The target is HisIE, a bifunctional bacterial enzyme of histidine biosynthesis. Its sequence is: MQKIEGFPDFEKRSGLLVAIIQDVATKEVLMHGSMNRAALWLTLHTKTVWLWSTSRQEMWHKGATSDSVMEVVWIKHDCDGDAILVGVKVAGTGHACHKNRVSCFDNVVECDKVPDRLIFDDIDFTPKGGASHV

The binder is a nanobody that starts as: QVQLQESGGGLVQAGGSLRLSCAASRSFGNFFIVNWYRQPPGMQRELVATIDSDGYTNYADSVKGRFTISRDRARNTVYLQMNSLKPEDTGVYYCNAILLDPRTRTADQYWGQGTQVTVSS

Computed backbone of the complex, before any changes:
Amino acid sequence: MQKIEGFPDFEKRSGLLVAIIQDVATKEVLMHGSMNRAALWLTLHTKTVWLWSTSRQEMWHKGATSDSVMEVVWIKHDCDGDAILVGVKVAGTGHACHKNRVSCFDNVVECDKVPDRLIFDDIDFTPKGGASHV
Amino acid sequence: QVQLQESGGGLVQAGGSLRLSCAASRSFGNFFIVNWYRQPPGMQRELVATIDSDGYTNYADSVKGRFTISRDRARNTVYLQMNSLKPEDTGVYYCNAILLDPRTRTADQYWGQGTQVTVSS
């Protein structure tokens, strides 16, 4: 992979980039994940989203098993080159993806009830609404 | 469609060496990534080493300077040379290959069955 000035910087995050996946049509942030060098290489060459699964410790081709791969339209990186924003179209046959009503970020936390001090035990992180997700 | 066969594992004393092989049933082609993973007893699998078709290699910190990944293009085989072995290198070593078809822009992922490496103190 050819190096672009300032990008990719895998050193800041132990060999990983932060990857944020956004629907180009709706501008919704669909999910986030991590990319090691191999995942970025595959994403650029296949124009589909490849991630590094930190929980499974393996390469993850998003949507491949559910016939709902995300077509990469554009890629942007942040100023420091350690995060990437990936504009996608959910695949034309994206049967599994359109069953998610919105994105992984549809779990609202109330922000206008900030306590006087930070006490996480008092904060209810249970989702108050929005679409379910997997 | 592609089968990966690991070999070269076994029992070795600490300080010794082993060379693992990952033989593919057909050519890796000109666009690929091959990884070696290991799973120590009772632990999560971890990435050990990577080689890609551009010749880039990368290693886990725990094996840098001791392990070398390389390929033999004629034999469709990727090797992991493991030197200065330690008991903590014990585990099942898996070969993983991701082969890109640049004409279709598709990539397929393949796993071997694993080969046991045991390093005695």
């Amino acid at each position: 992979m050819q190096k672009i000035e300032g990008f990719p910087d895998f050193e800041k995050r132990s060999g990983l980039l932060v990857a944020i996946i956004q629907d180009v049509a709706t501008k919704e942030v669909l999910m986030h994940g991590s990319m090691n060098r191999a995942a970025l290489w595959l994403t650029l060459h296949t124009k589909t989203v490849w991630l590094w699964s930190t929980s499974r410790q393996e390469m993850w081709h998003k949507g491949a098993t559910s016939d709902s791969v995300m077509e990469v339209v554009w890629i942007k990186h942040d100023c420091d080159g350690d995060a990437i924003l990936v504009g996608v179209k959910v695949a034309g046959t994206g049967h599994a993806c359109h069953k998610n009503r919105v994105s992984c970020f549809d779990n609202v936390v109330e922000c206008d009830k900030v306590p006087d001090r930070l006490i996480f035990d008092d904060i209810d992180f249970t989702p108050k609404g929005g679409a379910s997700h997997v | 469609q592609v089968q990966l066969q690991e070999s070269g594992g076994g029992l070795v004393q600490a300080g010794g060496s082993l060379r693992l092989s990952c033989a593919a049933s057909r050519s890796f082609g000109n666009f690929f990534i091959v990884n070696w993973y290991r799973q120590p007893p009772g632990m999560q699998r971890e990435l050990v080493a990577t080689i890609d078709s551009d010749g880039y290699t990368n290693y886990a910190d725990s094996v840098k300077g001791r392990f070398t990944i390389s390929r033999d293009r004629a034999r469709n085989t990727v090797y992991l040379q493991m030197n200065s072995l330690k008991p903590e290198d014990t585990g099942v070593y898996y070969c993983n290959a991701i082969l890109l078809d640049p004409r279709t822009r598709t990539a397929d992922q393949y796993w071997g069955q694993g080969t046991q490496v045991t390093v005695s103190s």

Numbering is sequential along each chain. The target site spans a helix bearing Arg37, Ala38, Trp41, Leu42, His45 and Thr46, and strands bearing Trp50, Trp52, Glu58 and Met59. All structures and binding effects here are computed, not measured in a laboratory. Each candidate is compared with its parent sequence, the best design so far.

Does the binder edit Ile33→Pro + Tyr56→Leu leave binding increased, decreased or unchanged? Greatly decreased, by prediction. In the parent sequence, Ile33 of CDR1 rests against target Ala38, Trp41 and Leu42, and Tyr56 of CDR2 against Arg37. The candidate has no reliable pose. Proline may distort its loop, but either edit could be responsible.

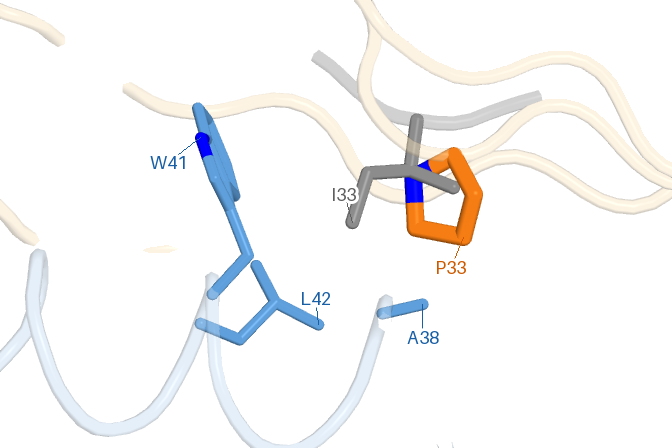
Ile33→Pro, with the old side chain gray, the new one orange, and target Ala38, Trp41 and Leu42 blue. Throughout, dashed lines are the polar contacts of just the one model drawn; the description keeps to bonds found in a majority of the models.

Does Ile33→Phe help or hurt? It is predicted to hurt badly, and the binder cannot be placed with confidence. Phenylalanine is still hydrophobic, so the likely problem is shape: its ring may be too bulky against the target helix.

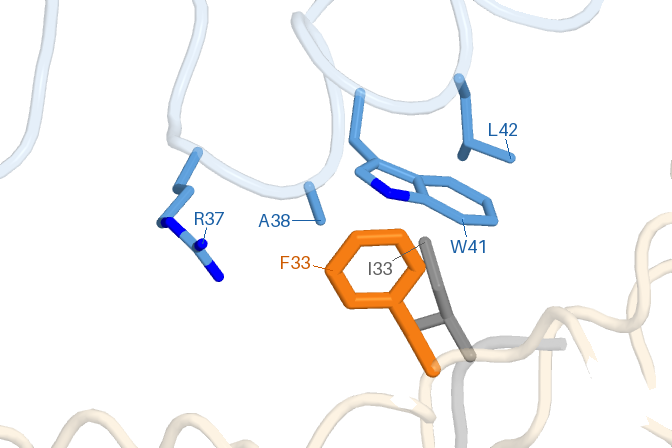
Ile33→Phe beside target Arg37, Ala38, Trp41 and Leu42.

Is Asp52→Glu neutral as far as binding goes? Yes, roughly neutral in the prediction. Both acids form a salt bridge from CDR2 to target Arg37, and the extra length apparently adds nothing. Asp52 stays.

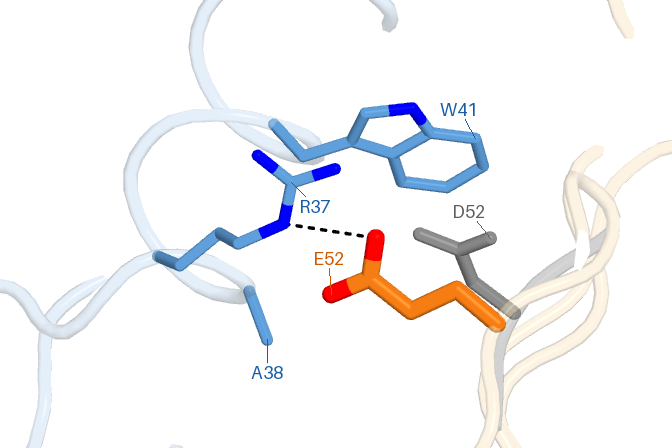
Asp52→Glu beside target Arg37, Ala38 and Trp41.

Does Asp52→His + Leu100→Ile lose or gain affinity? It loses predicted affinity. The edits replace the acid paired with target Arg37 and the CDR3 leucine lying against Trp41 and His45. With no trustworthy pose for the candidate, contacts cannot tell us which matters.

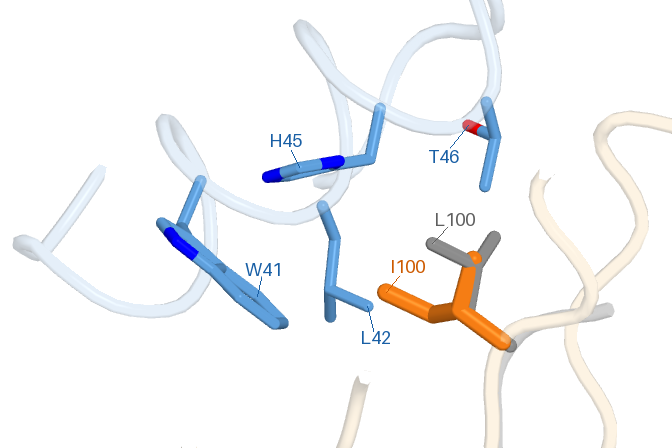
Leu100→Ile beside target Trp41, Leu42, His45 and Thr46.

How would you describe the impact of Leu100→Tyr + Arg105→Tyr? Strongly negative, the prediction says. In the parent sequence these CDR3 residues cover the helix end, with Arg105 against target Thr46 and Lys47. Two aromatic rings might crowd that area, though no dependable pose is available to show it.

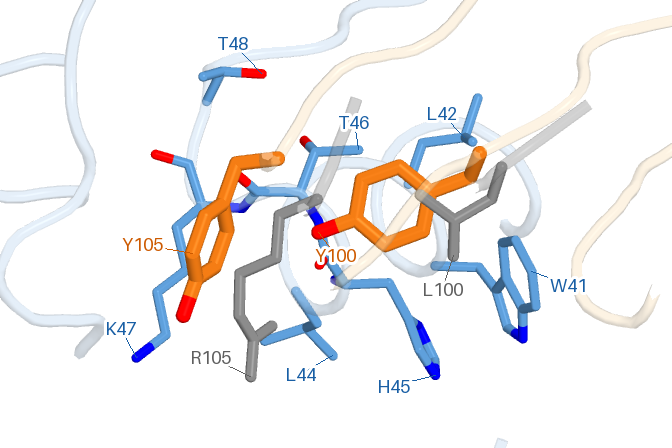
Leu100→Tyr + Arg105→Tyr laid onto the earlier design's pose, near target Trp41, His45, Thr46 and Lys47.

What is your verdict on Asp54→Phe + Gln109→His: a help, a hindrance or neither? A large predicted hindrance. Asp54 in CDR2 hydrogen-bonds to target Trp41, while Gln109 in CDR3 only grazes Trp50 and Met59. Phenylalanine's side chain cannot make that bond, a plausible cost, but the edits come together and the new pose is uncertain.

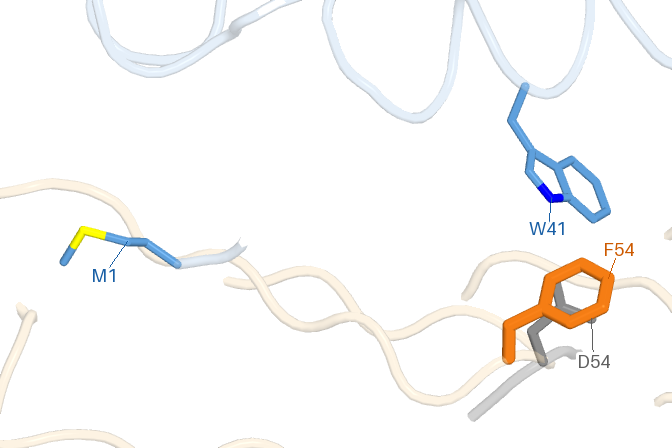
Asp54→Phe beside target Met1 and Trp41.

Is binding increased, decreased or unchanged by Leu100→Ile + Arg105→Val? Decreased, as computed. Valine may be too short to reach target Thr46 and Lys47 as arginine does. The candidate finds no convincing placement, however, so neither edit can be singled out.

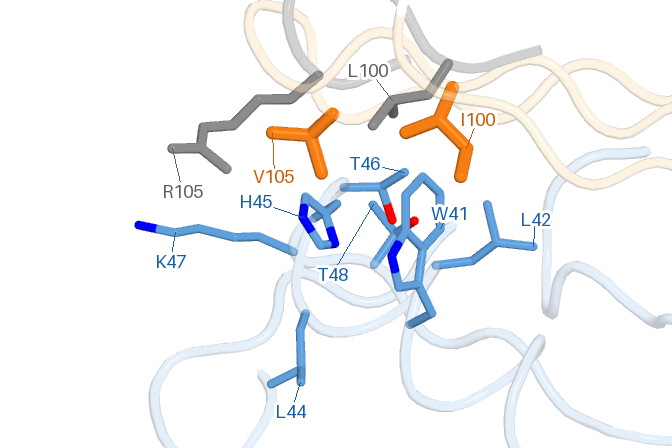
Leu100→Ile + Arg105→Val laid onto the earlier design's pose, near target Trp41, His45, Thr46 and Lys47.

Does Phe31→Leu + Asn58→Ser help or hurt? It helps predicted binding. Leu31 in CDR1 keeps phenylalanine's contact with target Trp41, and binder Leu100 now also reaches Thr46. Position 58 in CDR2 makes no lasting contact before or after. The smaller leucine may let the loops settle closer, though serine could contribute indirectly. Both edits enter the parent sequence.

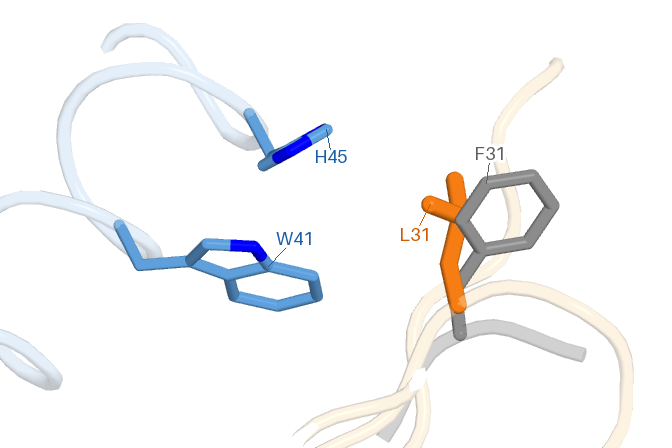
Phe31→Leu beside target Trp41 and His45.

Is Tyr56→Phe + Leu100→His a neutral change? No, it is predicted to be very detrimental, leaving no reliable pose. Tyr56, next to target Arg37, loses its hydroxyl, and a polar ring replaces the leucine touching Trp41, Leu42, His45 and Thr46. Together with the earlier tyrosine, this hints that rings suit position 100 poorly, although neither is tested alone.

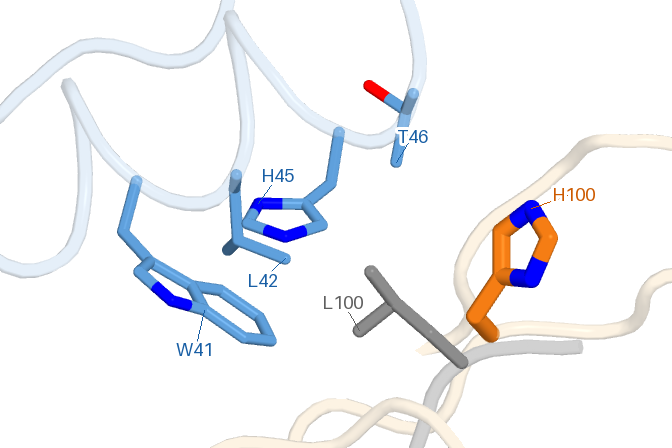
Leu100→His beside target Trp41, Leu42, His45 and Thr46.

Does Leu100→Ile alone lose or gain affinity relative to the parent sequence? It gains predicted affinity and is kept. Isoleucine touches target Trp41 and Thr46 but drops Leu42 and His45, while binder Asp52 gains a hydrogen bond to Trp41. Branching nearer the backbone may subtly reseat the binder. The earlier losses involving this edit therefore probably reflect its partner edits or the different parent sequence.

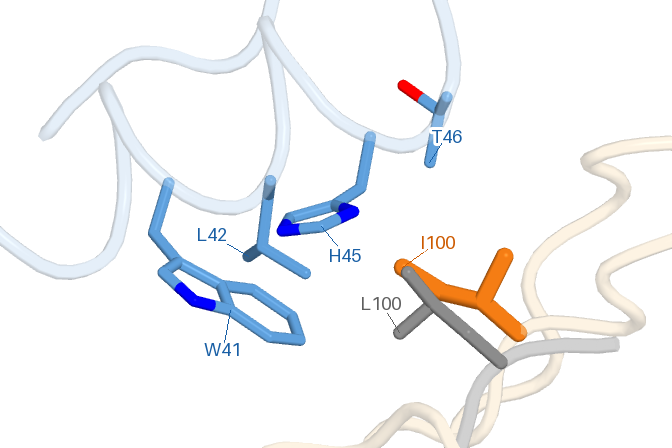
Leu100→Ile beside target Trp41, Leu42, His45 and Thr46.

What impact would you expect from Ile33→Val + Asp52→Ile? A positive one, as modelled. Val33 retains the contacts with target Ala38, Trp41 and Leu42. Ile52 gives up aspartate's hydrogen bond to Trp41 and lies across Arg37, Ala38 and Trp41. Meanwhile binder Asp54 trades its own bond to Trp41 for a salt bridge with Arg37. This suggests a useful division of labor, with position 52 covering nonpolar surface and position 54 pairing the charge. Both edits carry forward, their separate shares unknown.

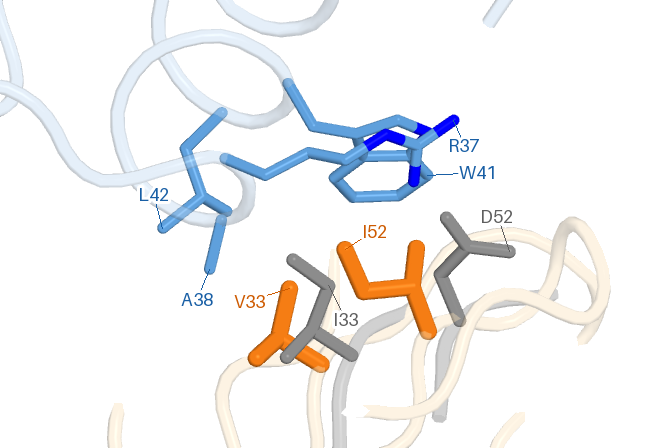
Ile33→Val + Asp52→Ile beside target Arg37, Ala38, Trp41 and Leu42.

Is Leu31→Arg + Ile98→Ser a help, a hindrance or neither? A hindrance, by prediction. Arg31 still meets target Trp41 but loses leucine's contact with His45. In CDR3, Ser98 keeps Leu42 but no longer reaches Trp50 or Met59. Binder Gln109 now leans on Trp50, apparently without making up for the lost hydrophobic packing.

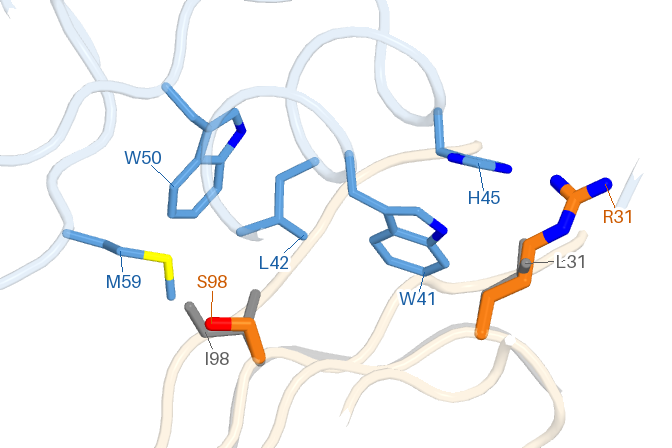
Leu31→Arg + Ile98→Ser beside target Trp41, Leu42, His45, Trp50 and Met59.

Would you class binding after Tyr56→Arg as increased, decreased or unchanged? Decreased, in the computation. The new arginine touches target Met1 and hydrogen-bonds to its backbone, but it also puts a positive charge against Arg37, where tyrosine is neutral. The salt bridge from binder Asp54 disappears too. Repulsion and that loss probably outweigh the new bond.

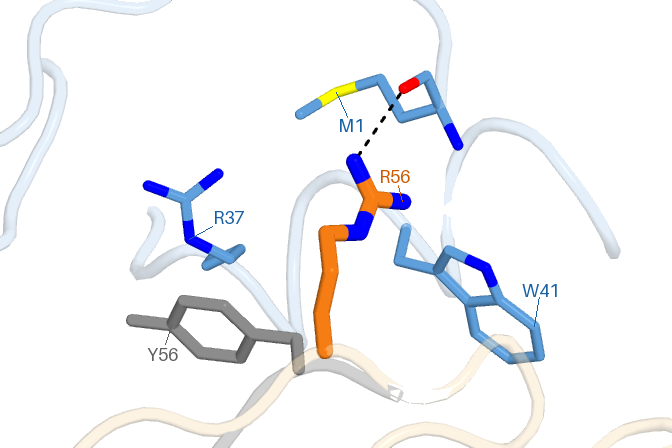
Tyr56→Arg beside target Met1, Arg37 and Trp41.

Does Ile52→Glu + Ile100→Leu help or hurt? It hurts predicted binding greatly. Glu52 forms a salt bridge with target Arg37, but isoleucine's packing and binder Asp54's salt bridge are lost. Leu100 touches the same residues that Ile100 does in this parent sequence, yet binder Arg105 loses a hydrogen bond to the backbone of His45. Both edits may contribute, since one gives up nonpolar contact and the other reverses an earlier gain.

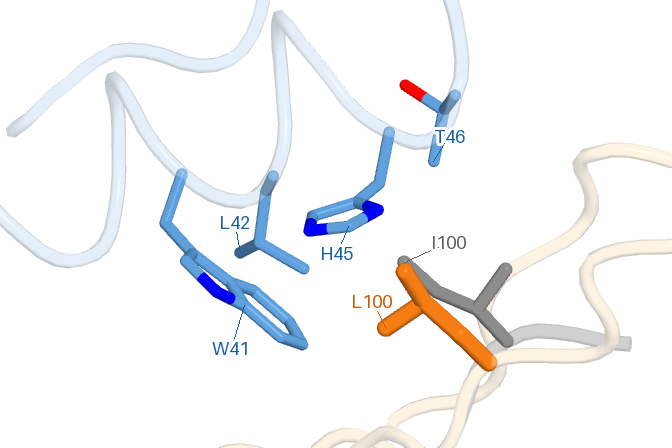
Ile100→Leu beside target Trp41, Leu42, His45 and Thr46.

Is Phe32→Arg neutral for binding? No, it is predicted to be highly detrimental. This CDR1 position only brushes target Trp41 with either side chain, so contacts do not explain the result. Phenylalanine may instead support the loop's own shape.

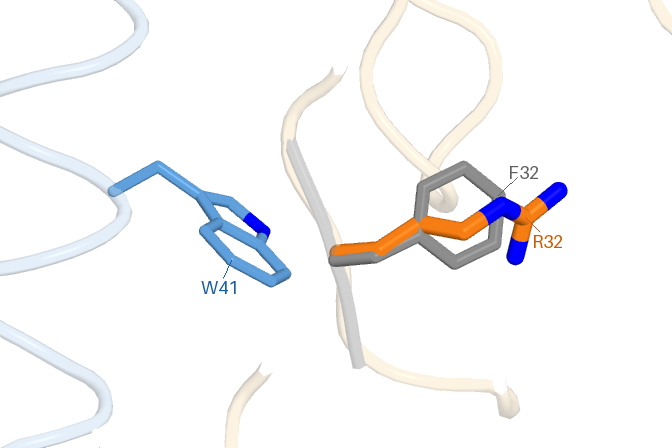
Phe32→Arg beside target Trp41.

The best design overall carries Phe31→Leu + Ile33→Val + Asp52→Ile + Asn58→Ser + Leu100→Ile. It is predicted to be far better than the start, with a confidently modelled interface. Its sequence is: QVQLQESGGGLVQAGGSLRLSCAASRSFGNLFVVNWYRQPPGMQRELVATIISDGYTSYADSVKGRFTISRDRARNTVYLQMNSLKPEDTGVYYCNAILIDPRTRTADQYWGQGTQVTVSS

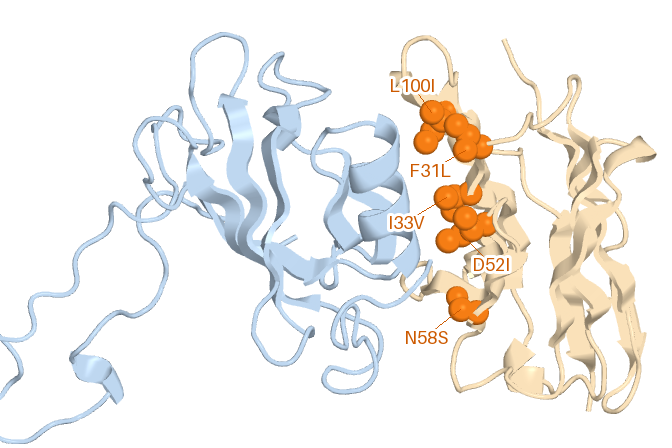
The final complex, with the target pale blue, the binder pale orange and side chains that differ from the start as orange spheres.

Against this target, the predictions favor branched aliphatic side chains around Trp41, supplied by binder Leu31, Val33, Ile52 and Ile100, with Ile98 extending the hydrophobic surface to target Trp50 and Met59. Target Arg37 is best served by an acid at binder position 54, flanked by uncharged Ile52 and Tyr56. The long binder Arg105 reaches the backbone of target His45, despite the like charge of Lys47 nearby. Other contacts go untested: framework Tyr37 and Leu47 meet target Trp52, framework Gln44 bonds to the backbone of target Ser55, and binder Ala107 touches target Trp50.

The predictions argue against an aromatic ring at binder position 33, a positive charge at 56, and arginine in place of Phe32. Less certainly, because the evidence comes from paired edits, they also disfavor proline at 33, rings at 100, a small polar residue at 98, removing the acid at 54, and trading Ile52 for an acid.